Engineer: The target is a SnoaL-like domain-containing protein from Xylariaceae: MPAPTRTELLEAAKGFCDSFAQKRSLDEILSHFSPGGEAGKEKKNDIIVLEHGLPRLAPFLGREFRGLEGAREYFETVGRYLSYEDMRFVEYVADADGEGEGEGGKVVARGKARFTWTETSQSWDETFVYVLQFDECVKLTRYEVWADSGAAYLAARGELAGAKA

The starting nanobody, numbered sequentially along its chain, is: EVQLVESGGGLVQAGGSLRLSCVASGITVSTGLLAWYRQPPGNERDWVATISGDHITYADSVKGRFTVSRDNAKNTLYLQMNSLEPEDTATYYCWDYRNGIWGQGTLVTVSS

The two are predicted to dock like this:
Amino acid sequence: MPAPTRTELLEAAKGFCDSFAQKRSLDEILSHFSPGGEAGKEKKNDIIVLEHGLPRLAPFLGREFRGLEGAREYFETVGRYLSYEDMRFVEYVADADGEGEGEGGKVVARGKARFTWTETSQSWDETFVYVLQFDECVKLTRYEVWADSGAAYLAARGELAGAKA
Amino acid sequence: EVQLVESGGGLVQAGGSLRLSCVASGITVSTGLLAWYRQPPGNERDWVATISGDHITYADSVKGRFTVSRDNAKNTLYLQMNSLEPEDTATYYCWDYRNGIWGQGTLVTVSS
């Protein structure tokens, strides 16, 4: 029952971020999330995945994806519309002082990648942020993303063509 | 010119069903990234469901009651609404993410 150390939080955050950056299988990416309780168990930390932005700008924005099923749906939805290359994480900031019981701590990760809206083939370079919240077993219970929703919106519409000039 | 036209709204008793249609022109529904939204009276538009290819997602408030489908030959998106509740009263819109276009909406009123 000891709270995770800063080093343990950073290792877990890097493991998750690298699994996504290296395009590991969806099952491997989801293995970083809290497995949830079995039937008949009372304590559970529902997983929440949320990419911030107005829902009408892209189908993966502005709504909560709950549980392992929701997390799977989030990654499948993003992968349907976006591809990426040269993803790397350039900064991690850990807070091992959890805000309440059952919380293991938080890590903020700053990443960079080139994203492409696959259907229009329009691409942009982006810096994005993850806020990762962990349980006492150093498994993800909350994954929040802030990214360039404006670029995604324009790319989906085919309106980034001017950027090539 | 891209146009989306919703229809099928009306007055229905709680527990009833309606099927809404969104007929598209200038885009292809079978390959589109499309959604249903609704705007309750005096409120903002709320997301209802999104369809892309065979992948469909629903807002929690409508799961199990609403079903999205397409008819590719008619270039039409549907929303089948079952077990309607008064809280489902709204103007329903279809939305095309790719072109940023709304339809004009169709009003659904669910009476208790």

Analyst: All structures and outcomes here are computed rather than measured, with each verdict resting on a score for the predicted interface.

Engineer: What comes of asparagine in place of Ser52, in the binder's CDR2?

Analyst: It is inferior by the score. Serine hydrogen-bonds to the target's Tyr81 and rests against it, while the variant cannot be placed reliably. The larger amide may fit that spot poorly. The starting design remains the running best.

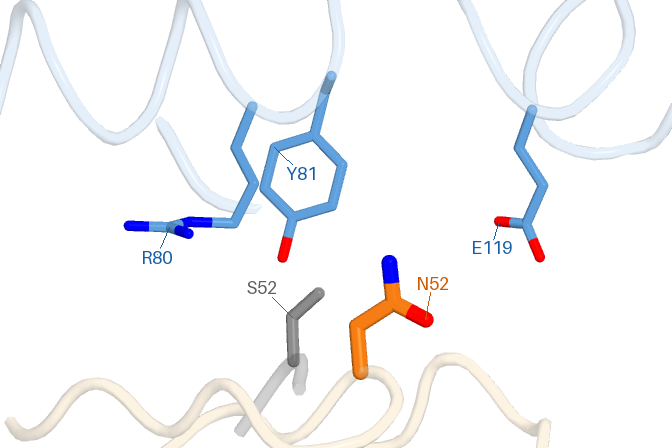
Asparagine (orange) in place of Ser52 (gray), with target residues Arg80, Tyr81 and Glu119 in blue. Throughout, dashed lines are the polar contacts of just the one model drawn; some don't hold up in repeat predictions, and the text doesn't count them.

Engineer: And alanine in place of Gly100, in CDR3?

Analyst: That is superior by the score and carries forward. Glycine only grazes the target's Tyr153 and Arg157, whereas alanine sits against Tyr153. Its methyl group probably gives the ring a little nonpolar surface to meet.

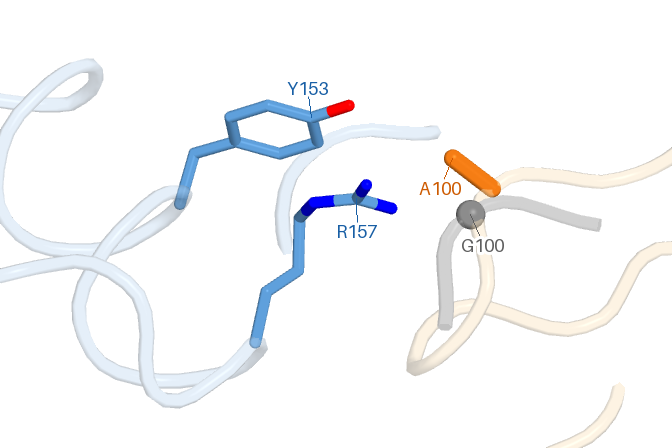
Alanine in place of Gly100, with the target's Tyr153 and Arg157.

Engineer: How does alanine in place of Arg98, also in CDR3, compare?

Analyst: By the score, it is far inferior to the running best. Arginine forms a salt bridge with the target's Glu119, which a methyl group cannot do. The variant's pose is uncertain, but losing that charge pair is a plausible cause.

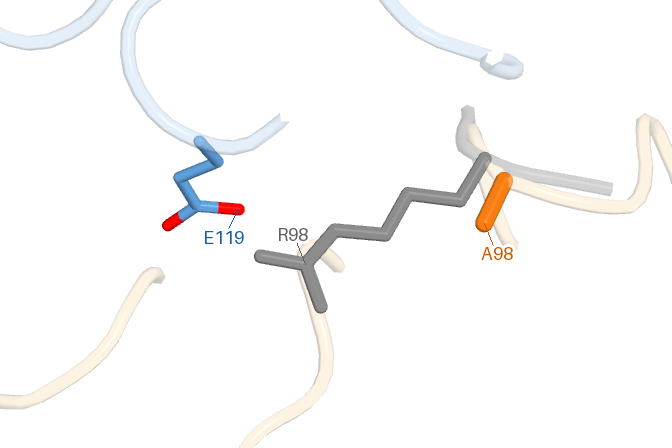
Alanine in place of Arg98, with the target's Glu119.

Engineer: What about asparagine in place of Tyr97, in the same loop?

Analyst: It is far inferior by the score. Tyrosine lies against the target's Arg56, Ala58 and Pro59, where a helix gives way to a loop. No dependable pose emerges for asparagine, which is probably too small and polar to cover that surface.

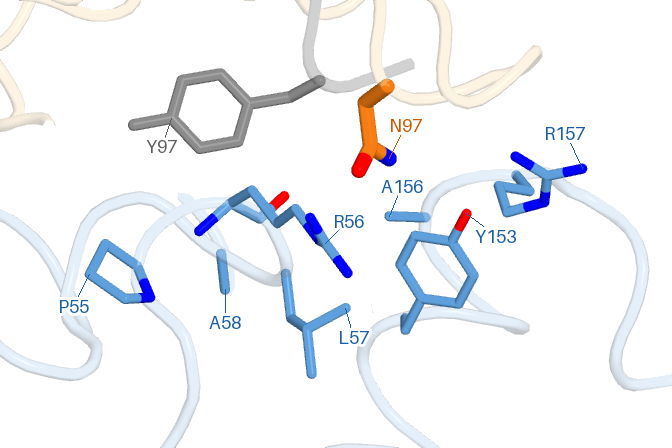
Asparagine in place of Tyr97, with target residues including Pro55 through Ala58 and Tyr153.

Engineer: And aspartate in place of Tyr97?

Analyst: This too is far inferior by the score. Its contacts are unclear, but it removes the ring from the same patch and may put a charge where shedding water is costly.

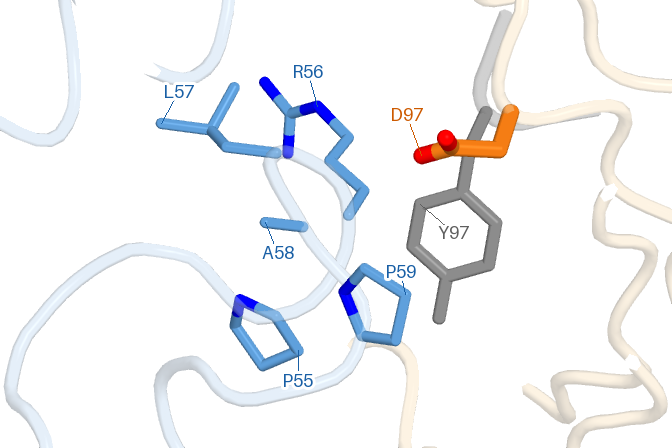
Aspartate in place of Tyr97, overlaid on the earlier design's pose, with the target's Pro55 through Pro59.

Engineer: This round has valine in place of Leu33, in CDR1. How does it fare?

Analyst: Valine is inferior by the score. Leucine touches the target's Pro59 and Tyr81. The variant has no trustworthy placement, though a side chain one carbon shorter may struggle to reach both.

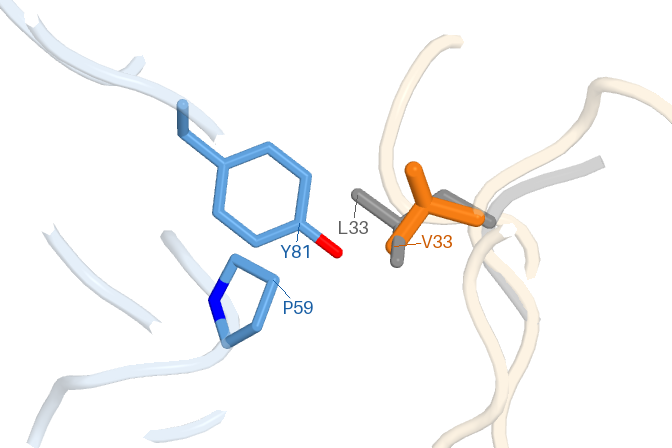
Valine in place of Leu33, with the target's Pro59 and Tyr81.

Engineer: What happens with lysine in place of His55, in CDR2?

Analyst: The design is far inferior by the score. In the running best, histidine leans on the target's Arg80 and hydrogen-bonds to it. Lysine's position is unresolved, but its positive charge could repel that arginine.

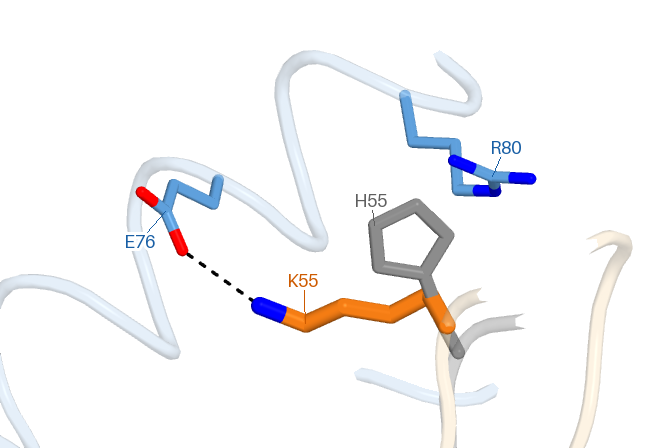
Lysine in place of His55, with the target's Glu76 and Arg80.

Engineer: How about tryptophan in place of Tyr97?

Analyst: By the score it is far inferior. Tyrosine's fit against the target's Arg56, Ala58 and Pro59 gives way to an uncertain pose. Being aromatic seems insufficient, and the double ring may be too bulky.

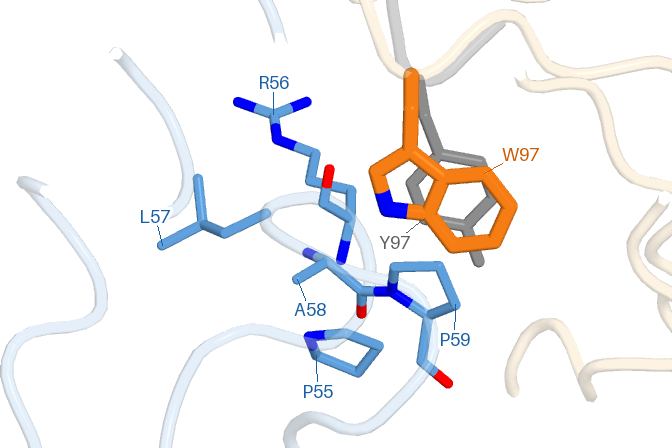
Tryptophan in place of Tyr97, with the target's Pro55 through Pro59.

Engineer: And threonine in place of Tyr97?

Analyst: Threonine comes out far inferior by the score, with no reliable placement. Its short, branched side chain has a hydroxyl, but probably cannot span the stretch that tyrosine covers.

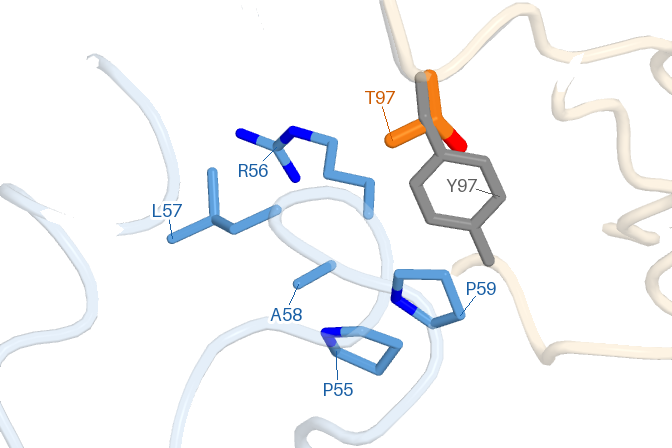
Threonine in place of Tyr97, overlaid on the earlier design's pose, with the target's Pro55 through Pro59.

Engineer: What does glutamine in place of His55 do?

Analyst: It leaves the design inferior by the score. Glutamine can form hydrogen bonds, but lacks the ring that histidine sets against the target's Arg80. That may matter, although the variant's pose is too doubtful to tell.

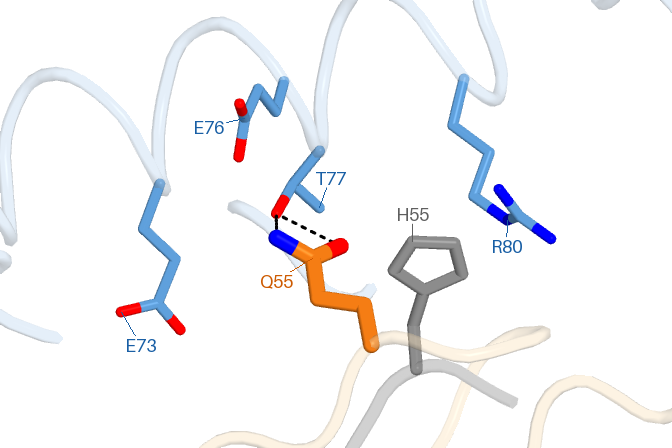
Glutamine in place of His55, with the target's Glu73, Glu76, Thr77 and Arg80.

Engineer: And phenylalanine in place of Tyr97?

Analyst: It is inferior by the score, though less so than the earlier replacements there. Keeping the ring may preserve some fit against the target's Arg56, Ala58 and Pro59, but the pose is unsettled. Tyrosine's hydroxyl has no predicted hydrogen bond to the target, so the contacts don't explain why removing it hurts.

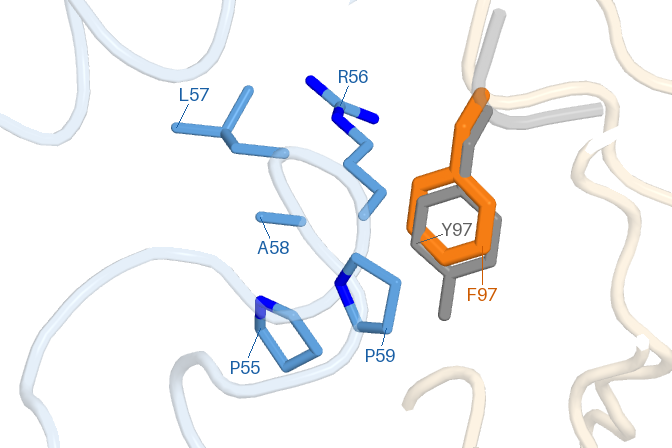
Phenylalanine in place of Tyr97, with the target's Pro55 through Pro59.

Engineer: What about phenylalanine in place of His55?

Analyst: That is far superior by the score, and joins Ala100 in the running best. Histidine's hydrogen bond to the target's Arg80 goes, but the new ring lies along Glu76, Thr77 and Arg80 of that helix. Given the lysine and glutamine results, a broad, uncharged ring seems to suit this surface.

Other shifts may contribute. The binder's Ser52 trades its hydrogen bond to the target's Tyr81 for backbone and side-chain bonds to Arg80, and the binder's Lys63 gains a salt bridge with the target's Glu73.

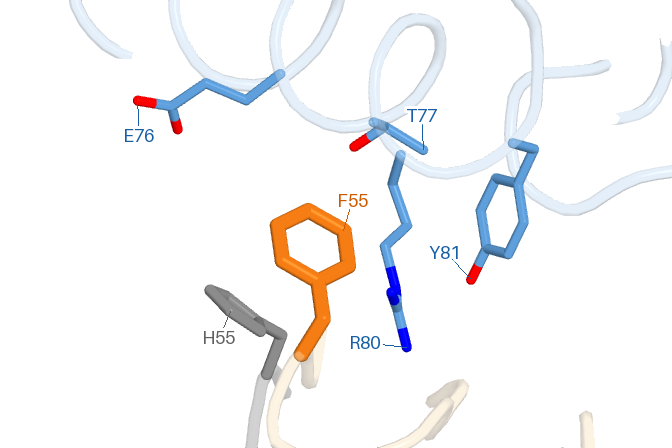
Phenylalanine in place of His55, with the target's Glu76, Thr77, Arg80 and Tyr81.

Engineer: This round has asparagine in place of Thr57, in CDR2. What is the result?

Analyst: By the score, it is inferior to the new running best. Threonine rests against the target's Glu73, and asparagine keeps that contact while adding a hydrogen bond to it. The contacts don't account for the drop, and an extra bond is no guarantee of improvement.

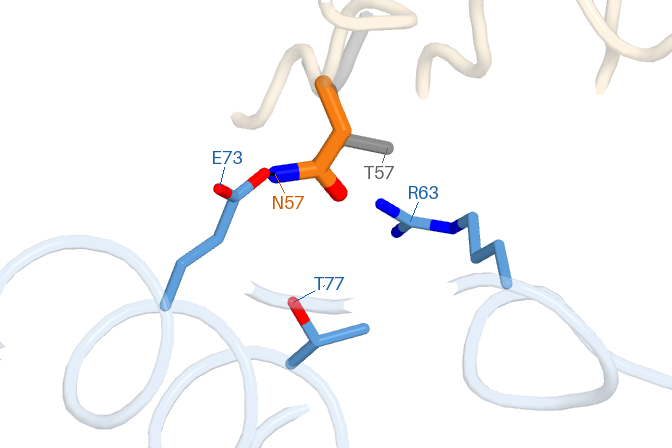
Asparagine in place of Thr57, with the target's Arg63, Glu73 and Thr77.

Engineer: With Phe55 now in the binder, how does tryptophan in place of Tyr97 fare?

Analyst: Again it is far inferior by the score. Tyrosine here contacts the target's whole run from Arg56 to Pro59, while tryptophan yields no convincing pose. The CDR2 edit apparently does nothing to accommodate the larger ring.

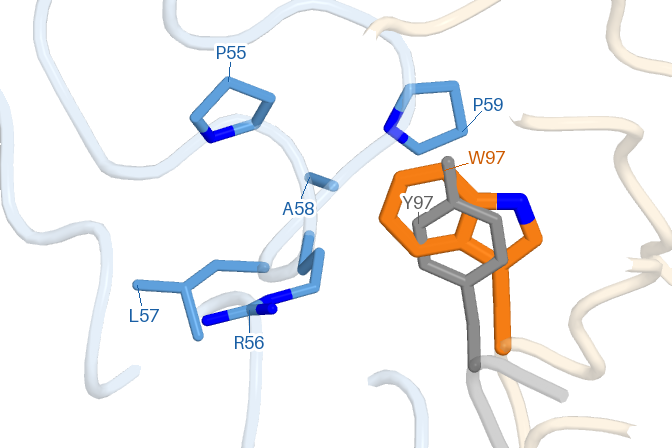
Tryptophan in place of Tyr97, with the target's Pro55 through Pro59.

Engineer: And tryptophan in place of Leu33?

Analyst: That design is inferior by the score. Tryptophan keeps leucine's contacts with the target's Pro59 and Tyr81, reaches Ala58, Trp117 and Ala156, and hydrogen-bonds to Tyr81. The binder's Tyr97 also gains a backbone hydrogen bond to the target's Tyr153.

However, the binder's Asn99 loses its backbone bond to the target's Arg157. The target's Glu73 also loses contact with the binder's Thr57 and sits near its like-charged Asp60. These costs may outweigh the gains, and leucine stays.

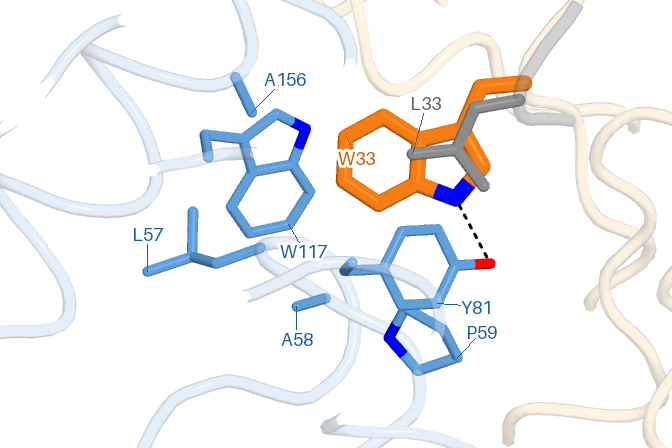
Tryptophan in place of Leu33, with target residues including Pro59, Tyr81, Trp117 and Ala156.

Engineer: What about glutamine in place of Thr57?

Analyst: Glutamine is superior by the score and is kept. Where threonine simply touches the target's Glu73, glutamine hydrogen-bonds to Arg63, Glu73 and Thr77. Being one carbon longer than asparagine probably lets it bridge the target's loop and helix. The binder's Trp102 also comes to rest against the target's Arg56.

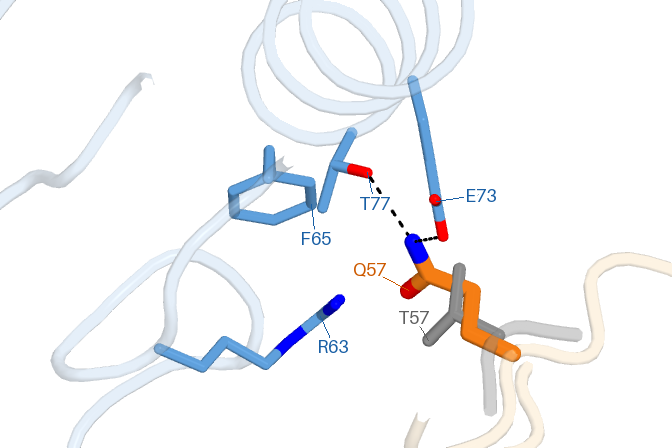
Glutamine in place of Thr57, with the target's Arg63, Phe65, Glu73 and Thr77.

Engineer: Which design is best overall?

Analyst: The one with alanine in place of Gly100, phenylalanine in place of His55 and glutamine in place of Thr57. It is far superior to the start by the score, and its interface is predicted with confidence: EVQLVESGGGLVQAGGSLRLSCVASGITVSTGLLAWYRQPPGNERDWVATISGDFIQYADSVKGRFTVSRDNAKNTLYLQMNSLEPEDTATYYCWDYRNAIWGQGTLVTVSS

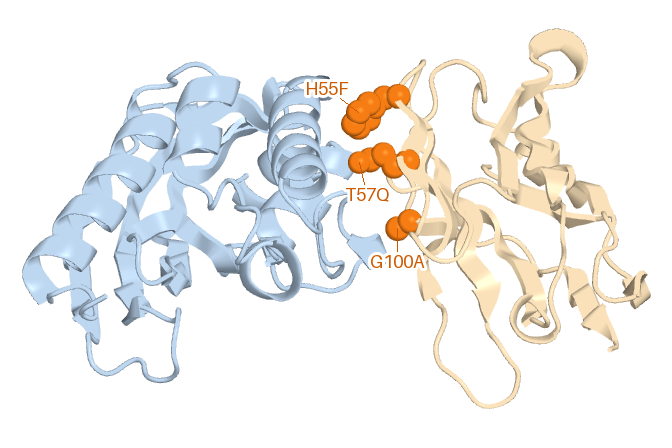
The whole final complex, with the target pale blue, the binder pale orange and the side chains that differ from the start as orange spheres.

Engineer: What does this target want from a binder?

Analyst: In CDR3, the predictions favor tyrosine at 97 against the target's Arg56 through Pro59, arginine at 98 opposite Glu119, and a small nonpolar alanine at 100 against Tyr153. In CDR1, they favor a medium-sized hydrophobic leucine at 33 against the target's Pro59 and Tyr81.

In CDR2, they prefer a small serine at 52 beside the target's Arg80 and Tyr81, a nonpolar ring at 55 over Thr77 and Arg80, and a long amide at 57 reaching Arg63, Glu73 and Thr77.

The binder's Tyr37, Trp95 and Trp102 gather around the target's Arg56, while its Trp47 and Thr50 meet the target's Arg63 and Pro59 respectively, though no round tests these positions.

On the binder, the predictions disfavor replacing Tyr97 even with another aromatic, trimming Arg98 to alanine, valine or tryptophan at 33, lysine or glutamine at 55, and asparagine at 52 or 57.